Q: Which surface of the target does the binder cover?

A: The target is a four helix bundle protein from Eubacteriales. The binder, a nanobody, covers its N-terminal loop and adjoining parts of the first and last helices, where leucines and methionine lie among charged side chains. All structures and binding effects described here are computed predictions, not laboratory measurements.

Q: The target sequence is: MSVKSYKELLVWQKAMLLTEETYRLAKLLPREELYALSGQMRRAAVSIPSNIAEGQARSSTKEFVNFLSIARGSTAELETQLTICVRLKYLQQSQTGPALSLCSEVGKMLNALIGKLSAAH

The starting nanobody is: QVQLQESGGGLVQAGGSLRLSCAASEHTFSSYVMGWFRQAPGKEREFVAAIEVGYSFTYYADSVKGRFTISRDNAKRTQYLQMSSLKPEDTAVYYCAASPDDYGSIHPDDFDYWGQGTQVTVSS

This is the structural model for those sequences.
Amino acid sequence: MSVKSYKELLVWQKAMLLTEETYRLAKLLPREELYALSGQMRRAAVSIPSNIAEGQARSSTKEFVNFLSIARGSTAELETQLTICVRLKYLQQSQTGPALSLCSEVGKMLNALIGKLSAAH
Amino acid sequence: QVQLQESGGGLVQAGGSLRLSCAASEHTFSSYVMGWFRQAPGKEREFVAAIEVGYSFTYYADSVKGRFTISRDNAKRTQYLQMSSLKPEDTAVYYCAASPDDYGSIHPDDFDYWGQGTQVTVSS
Repeated sequence: MSVKSYKELLVWQKAMLLTEETYRLAKLLPREELYALSGQMRRAAVSIPSNIAEGQARSSTKEFVNFLSIARGSTAELETQLTICVRLKYLQQSQTGPALSLCSEVGKMLNALIGKLSAAH
Repeated sequence: QVQLQESGGGLVQAGGSLRLSCAASEHTFSSYVMGWFRQAPGKEREFVAAIEVGYSFTYYADSVKGRFTISRDNAKRTQYLQMSSLKPEDTAVYYCAASPDDYGSIHPDDFDYWGQGTQVTVSS
């Protein structure tokens, strides 16, 4: 892999967009969720691009894969939390559509990147 | 064997506009990212713009943001680079490139298919 910076990874770029969208949605939740579901969503969202970046900055492919796996886990966590928001009627399905689409895309890109890096090792 | 063919290059005065086109052979179905790179004499090939096949997401180098627009016509399987407010420092050979890898990257070594390039010359 020839990437010199995590900013050259499209998955990082999409994870940044997902974080922005999540923060917008989190503001729509009831005030009682500020330090509960809303806070958990924001932490999960930030974790995704943060772990991609930290993994790329590490010295080994094995470490990179480990951090990408953490990012993948946070993506699934966030997807679940967005789904919870719809089921609790805090958000409408149409409001979460863009964020859920980004979760799906980020998850697929993380799987592809992990597979590429694991096969190369 | 994917073949990429650029067109639309030429000579233009500073402040002018050009539109580059990139057409792909029948094998571009597997590409995930289409991109434009450029190389001035004596310099490394550098990223200009990219678009994800099947999605609306576009990416630009800082040096061209606000001046260049990448777009795609899915029916024609053709990418376009609309260049506006051209500067002499935009003078380069412009290359169309494709990546079939679904993990996504804008690093030139992650693009497997390249066109032969089209010259863009911006006079002062």

Numbering runs sequentially along each chain, without an antibody scheme, and every replacement is in the binder. What happens with p.Glu52Tyr?

A: Glu52, in CDR2, rests against target Leu10 and forms a salt bridge with target Lys14, though it also lies near the like charge of target Glu105. This candidate is a poorer predicted binder than the start, which remains the working design. No reliable pose emerges, so it is only an inference that tyrosine, among these neighbours, fails to make up for the salt bridge.

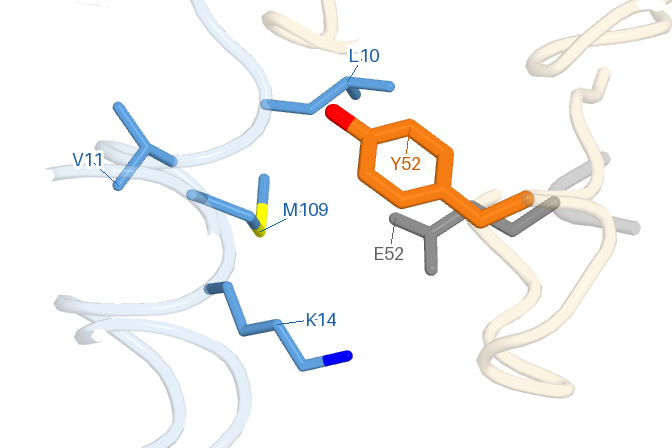
The p.Glu52Tyr replacement, with the old side chain gray, the new one orange, and target Leu10, Val11, Lys14 and Met109 blue. In every panel, a dashed line is a polar contact in that particular model; the text counts only contacts that most of the models share.

Q: What about p.Tyr55Ala/p.Ile106Val?

A: Tyr55 in CDR2 touches target Glu105. Ile106 in CDR3 lies against target Glu8 and Leu10, sharing a backbone hydrogen bond with the former. The pair is predicted to impair binding and is dropped. Its placement is uncertain. Both side chains shrink, which may cost packing, but neither can be blamed separately.

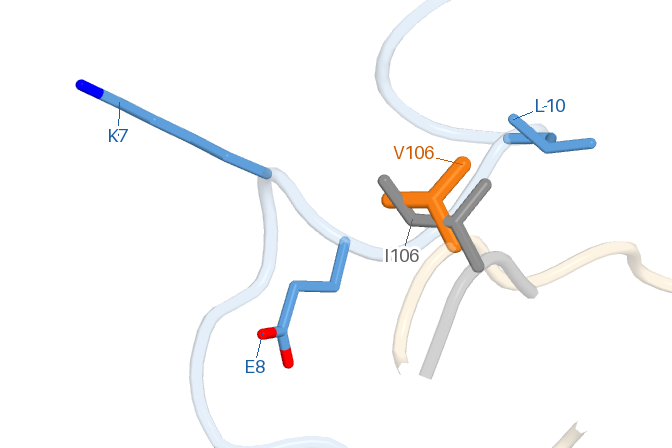
The p.Ile106Val replacement beside target Lys7, Glu8 and Leu10.

Q: And p.Tyr32Pro, in CDR1?

A: Tyr32 only grazes target Met109. The replacement is predicted to improve binding and enters the working design. Pro32 makes no lasting contact with the target, so contacts do not explain the gain. Proline restricts the backbone and might favor a useful loop shape.

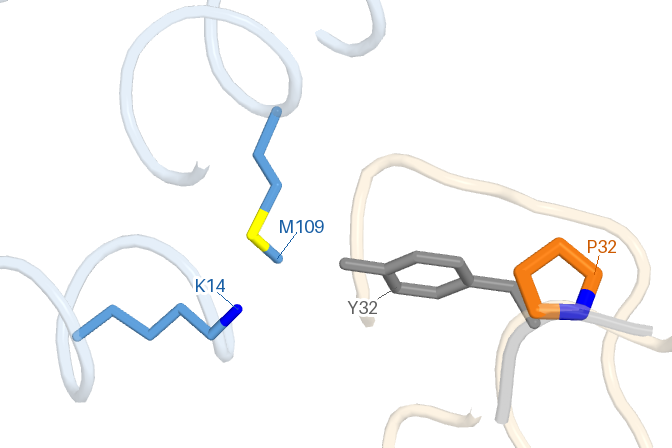
The p.Tyr32Pro replacement with target Lys14 and Met109.

Q: How does p.Asp110Asn fare on that background?

A: Asp110, in CDR3, brushes target Met1, Ser2 and Val3. The candidate is expected to be a much weaker binder and is set aside. It has no dependable pose. Asparagine is similar in size but neutral, so the negative charge may matter near the target's amino terminus.

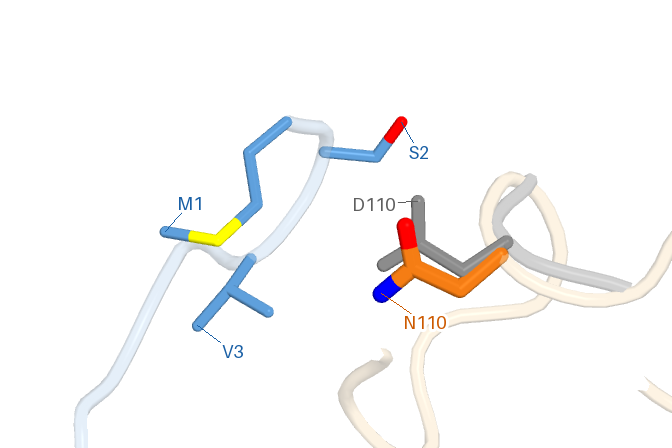
The p.Asp110Asn replacement, laid onto the earlier design's pose, near target Met1, Ser2 and Val3.

Q: What does p.Gly104Val do?

A: Gly104, in CDR3, makes a backbone-to-backbone hydrogen bond with target Leu10. Valine is predicted to be very harmful, so glycine stays. The complex cannot be modelled with confidence, but a branched side chain plausibly obstructs the close approach that this bond requires.

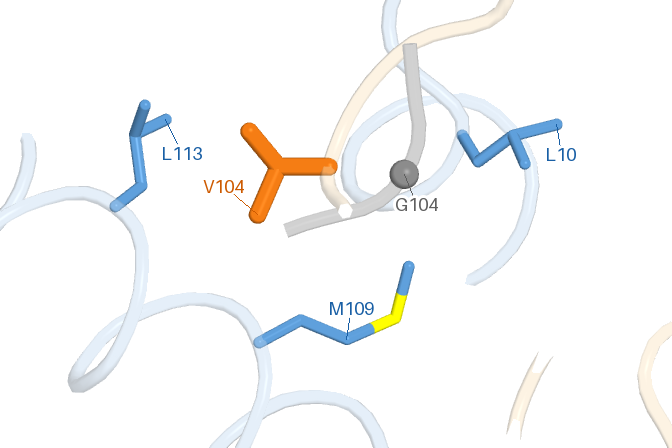
The p.Gly104Val replacement among target Leu10, Met109 and Leu113.

Q: What comes of p.Glu52Tyr/p.Tyr55Ile?

A: In the working design, Glu52 pairs with target Lys14 and touches target Met109, while Tyr55 meets target Glu105. This candidate is superior by the score, and both replacements carry forward.

Tyr52 now lies against target Leu10 and Met109, and Ile55 against target Lys14 and Glu105. Elsewhere, binder Asp110 gains contact with target Met1 and a hydrogen bond to target Ser2, while binder Val33 and Asp109 lose contact with target Leu10 and Ser2, respectively. Covering the nonpolar patch may repay the lost salt bridge. Since p.Glu52Tyr alone is inferior on the starting design, its value seems to depend on Ile55, Pro32 or both, although isoleucine could also supply the gain itself.

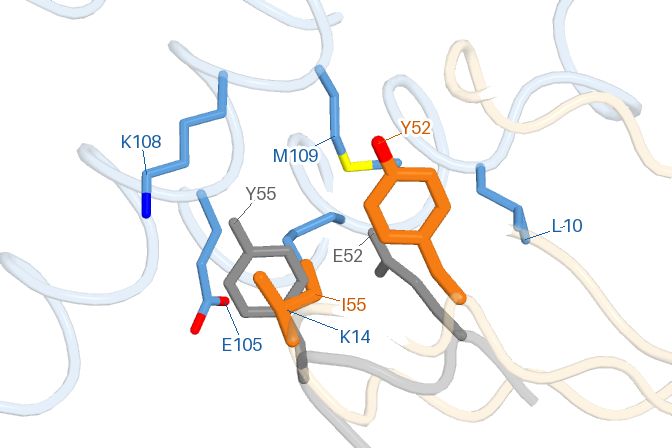
The p.Glu52Tyr/p.Tyr55Ile replacements with target Leu10, Lys14, Glu105, Lys108 and Met109.

Q: How about p.Ser105Glu?

A: Ser105, in CDR3, has only glancing contact with target Val3 and Glu8. Glutamate is predicted to impair binding severely and is not kept. No convincing pose results. A longer, negative side chain could crowd the target's loop or be repelled by its Glu8.

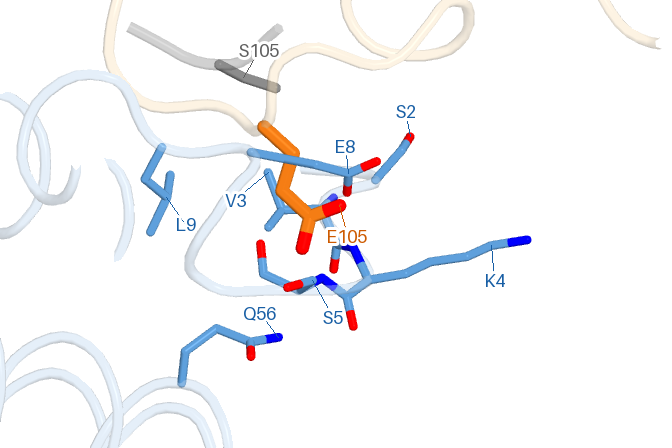
The p.Ser105Glu replacement, overlaid on the earlier pose, with target residues including Val3, Lys4, Glu8 and Leu9.

Q: What happens with p.Tyr52Val?

A: Tyr52 covers target Leu10 and Met109. The candidate is inferior by the score, so tyrosine remains. Valine scarcely reaches either residue, suggesting that nonpolar character is not enough here without the size to span the gap.

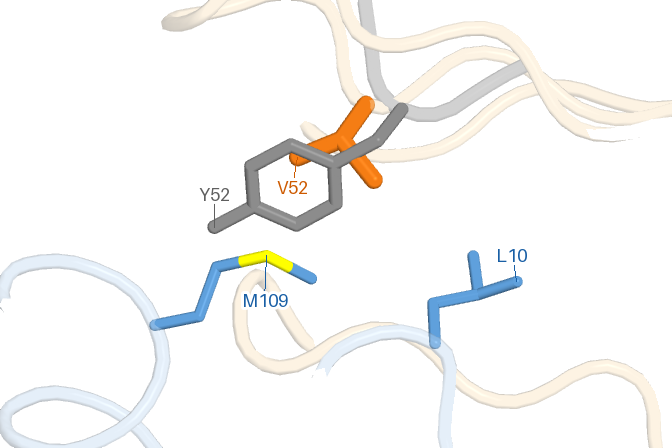
The p.Tyr52Val replacement facing target Leu10 and Met109.

Q: And p.Ser99Asp?

A: Ser99, in CDR3, has no persistent contact with the target. This candidate is a far better predicted binder and becomes the working design. Asp99 has no such contact either, but the interface shifts around it. Binder Val33 regains target Leu10, binder Ile55 reaches target Met109, and binder Asp101 adds packing against target Lys116, while binder Tyr103 loses target Ala112. The effect is presumably indirect, perhaps through the shape of CDR3.

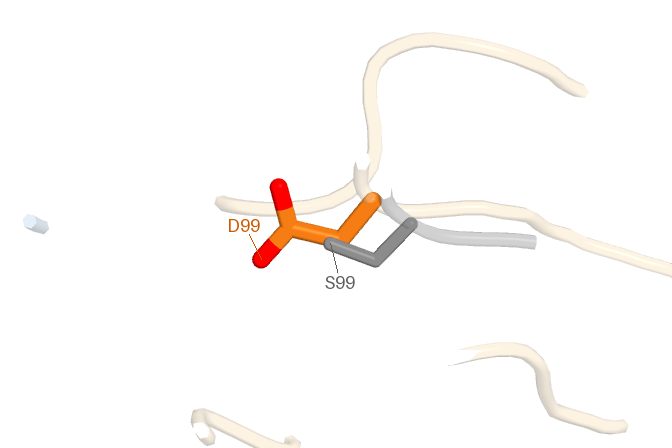
The p.Ser99Asp replacement, with no target residue close enough to be drawn.

Q: What does p.Asp110Asn do in this working design?

A: Asp110 now sits against target Met1 and Ser2, hydrogen bonding to both the backbone and side chain of that serine. The candidate is expected to be a weaker binder, and aspartate stays. Asn110 still touches the serine and bonds to its backbone, but loses the side-chain bond and target Met1. Binder Ser105 gains a hydrogen bond to the backbone of target Ser2, and binder His107 reaches target Lys4. These additions apparently do not replace what the carboxylate offers.

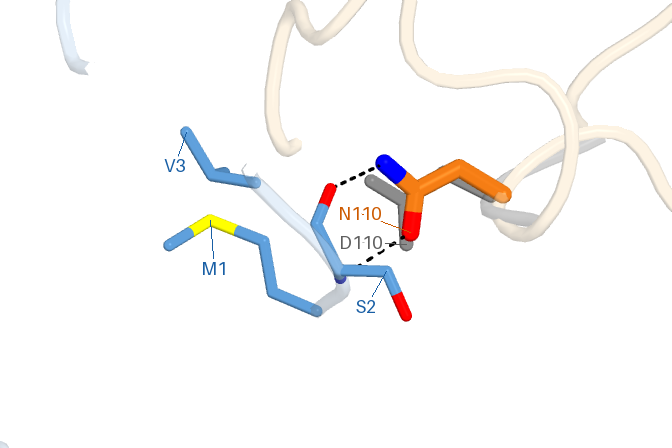
The p.Asp110Asn replacement beside target Met1, Ser2 and Val3.

Q: What is the result of p.Phe57Tyr/p.Tyr103Glu?

A: Phe57, in CDR2, lies across target Leu10, Gln13, Lys14 and Leu17. Tyr103, in CDR3, nestles among target Met1, Leu113, Lys116 and Leu117. Together the replacements are predicted to be very harmful, and neither is kept. The binding arrangement is unresolved. Both add polarity at largely nonpolar sites, a likely cost, though their shares cannot be separated.

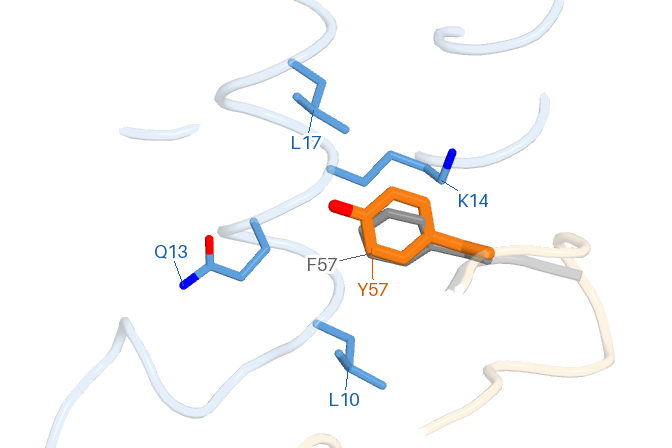
The p.Phe57Tyr replacement, laid onto the earlier pose, with target Leu10, Gln13, Lys14 and Leu17.

Q: How does p.Ile55Ser compare?

A: Ile55 contacts target Lys14, Glu105 and Met109. Serine gives a poorer predicted binder, leaving the working design unchanged. It retains only target Glu105, probably because it is too short and polar to cover the methionine and the carbon stem of the lysine.

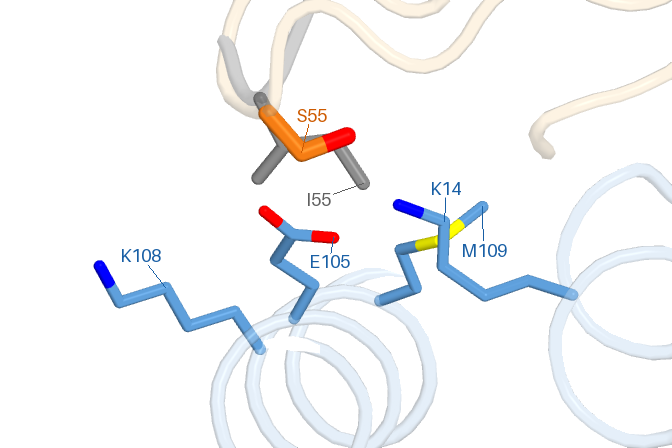
The p.Ile55Ser replacement near target Lys14, Glu105, Lys108 and Met109.

Q: And p.Ile55Gln/p.Phe57Tyr?

A: Ile55 spans target Lys14, Glu105 and Met109, while Phe57 covers target Leu10, Gln13, Lys14 and Leu17. The candidate is far inferior by the score and is discarded. There is no trustworthy pose to inspect. Burying an amide or a hydroxyl without a hydrogen-bond partner could be costly, but p.Phe57Tyr again comes paired, so its own effect is unknown.

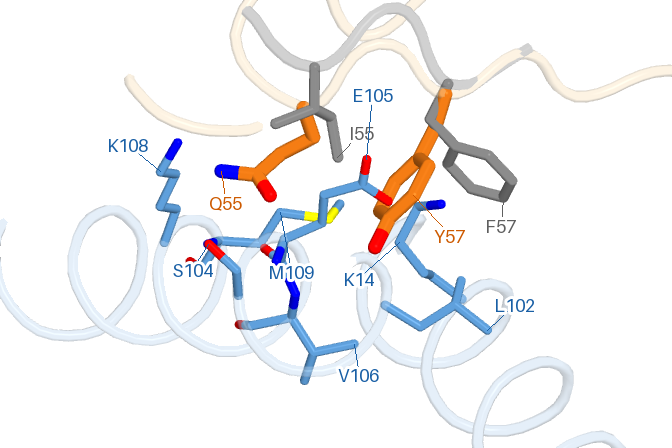
The p.Ile55Gln/p.Phe57Tyr replacements, overlaid on the earlier pose, with target residues including Lys14, Leu102, Glu105 and Met109.

Q: What about p.Asp110Gly?

A: Asp110 touches target Met1 and hydrogen bonds with target Ser2. Glycine is predicted to impair binding greatly and is not adopted. The binder's position becomes uncertain. Removing the carboxylate presumably forfeits those interactions and may also loosen the loop.

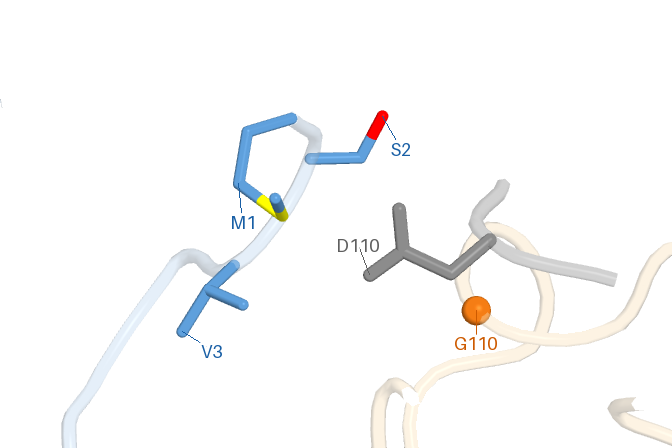
The p.Asp110Gly replacement with target Met1, Ser2 and Val3.

Q: What follows from p.Asp102Ser?

A: Asp102, in CDR3, leans on target Ala112. The replacement is predicted to be harmful, so aspartate remains. Ser102 merely skims target Lys116. Binder Asp110 gains a hydrogen bond to the backbone of target Val3, but binder Asp101, His107 and Asp110 lose packing against target Lys116, Val3 and Met1, respectively. This spread suggests that Asp102 helps position the rest of CDR3.

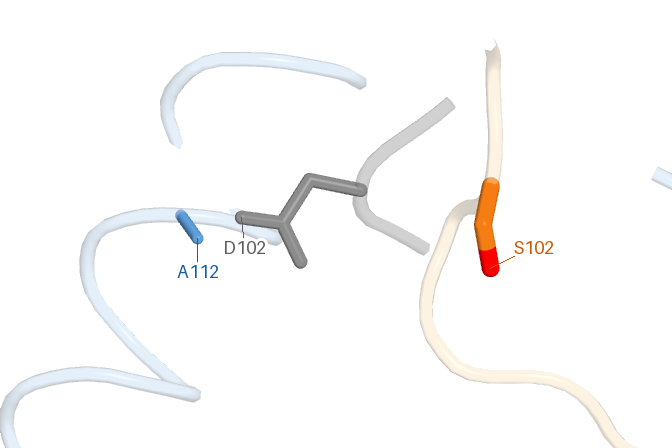
The p.Asp102Ser replacement next to target Ala112.

Q: How does p.Tyr103Gln/p.Gly104Tyr fare?

A: Tyr103 contacts target Met1, Leu113, Lys116 and Leu117, and Gly104 bonds to the backbone of target Leu10. The candidate is a much poorer predicted binder and is dropped. No clear docking emerges. Losing the ring at one position and adding bulk at the next could each be responsible.

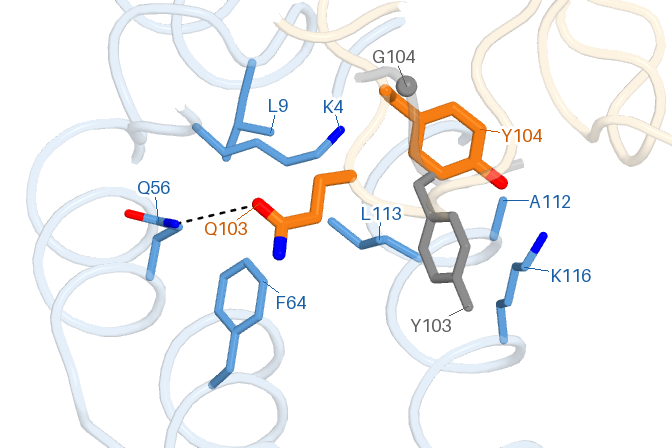
The p.Tyr103Gln/p.Gly104Tyr replacements with target residues including Leu9, Ala112, Leu113 and Lys116.

Q: And p.Phe57Gln?

A: Phe57 rests its ring on target Leu10, Gln13, Lys14 and Leu17. With glutamine, the design is expected to be a far weaker binder, so phenylalanine stays. The pose is unreliable, but this single replacement suggests that a flexible, polar side chain cannot substitute for a broad nonpolar face against those leucines.

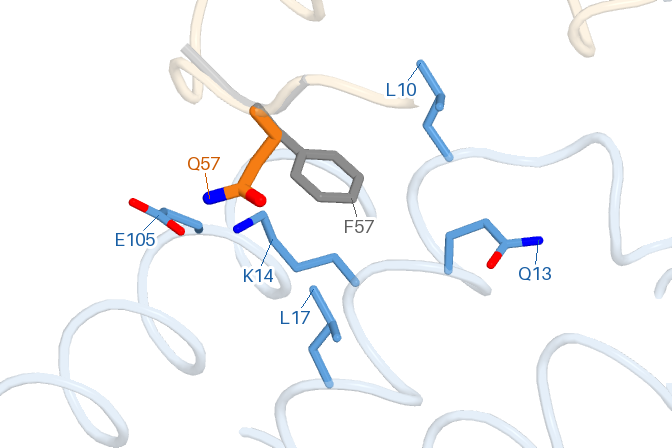
The p.Phe57Gln replacement, laid onto the earlier pose, with target Leu10, Gln13, Lys14, Leu17 and Glu105.

Q: Which design is best overall?

A: It is the one carrying p.Tyr32Pro/p.Glu52Tyr/p.Tyr55Ile/p.Ser99Asp, a far better predicted binder than the start, with a confidently modelled interface. Its sequence is: QVQLQESGGGLVQAGGSLRLSCAASEHTFSSPVMGWFRQAPGKEREFVAAIYVGISFTYYADSVKGRFTISRDNAKRTQYLQMSSLKPEDTAVYYCAADPDDYGSIHPDDFDYWGQGTQVTVSS

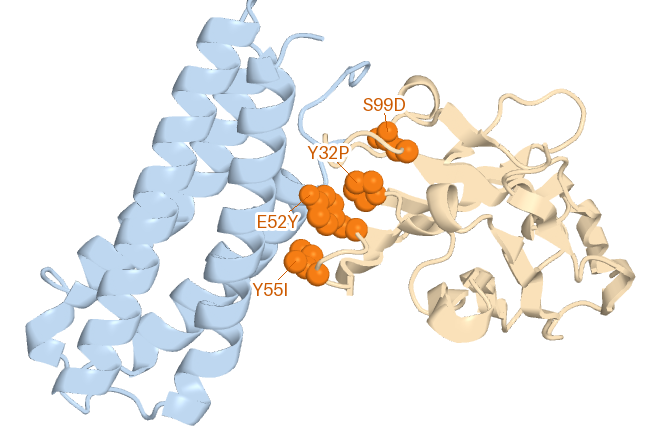
The whole final complex, with the target pale blue, the binder pale orange, and side chains that differ from the start as orange spheres.

Q: What does this target want from a binder?

A: The predictions favor nonpolar cover over target Leu10, Leu17 and Met109. In the binder, that means phenylalanine at 57 and a large ring at 52 together with isoleucine at 55, supported by Val33 and by Tyr59, which hydrogen bonds to target Gln13.

In CDR3, they favor glycine at 104 and a small residue at 105, where the backbones of Gly104 and Ile106 pair with target Leu10 and Glu8. Binder Tyr103 covers target Leu113 and Leu117, although no single replacement isolates its contribution. Binder Asp101 forms a salt bridge with target Lys116, Asp102 meets target Ala112, and His107 and Asp110 hold the target's N-terminal loop. Binder Pro32 and Asp99 are favored without steady target contact, possibly because they shape the loops.

The predictions argue against shrinking binder residues 52 or 55, putting glutamine at 57, adding bulk at 104, placing glutamate at 105, or giving up the aspartates at 102 and 110.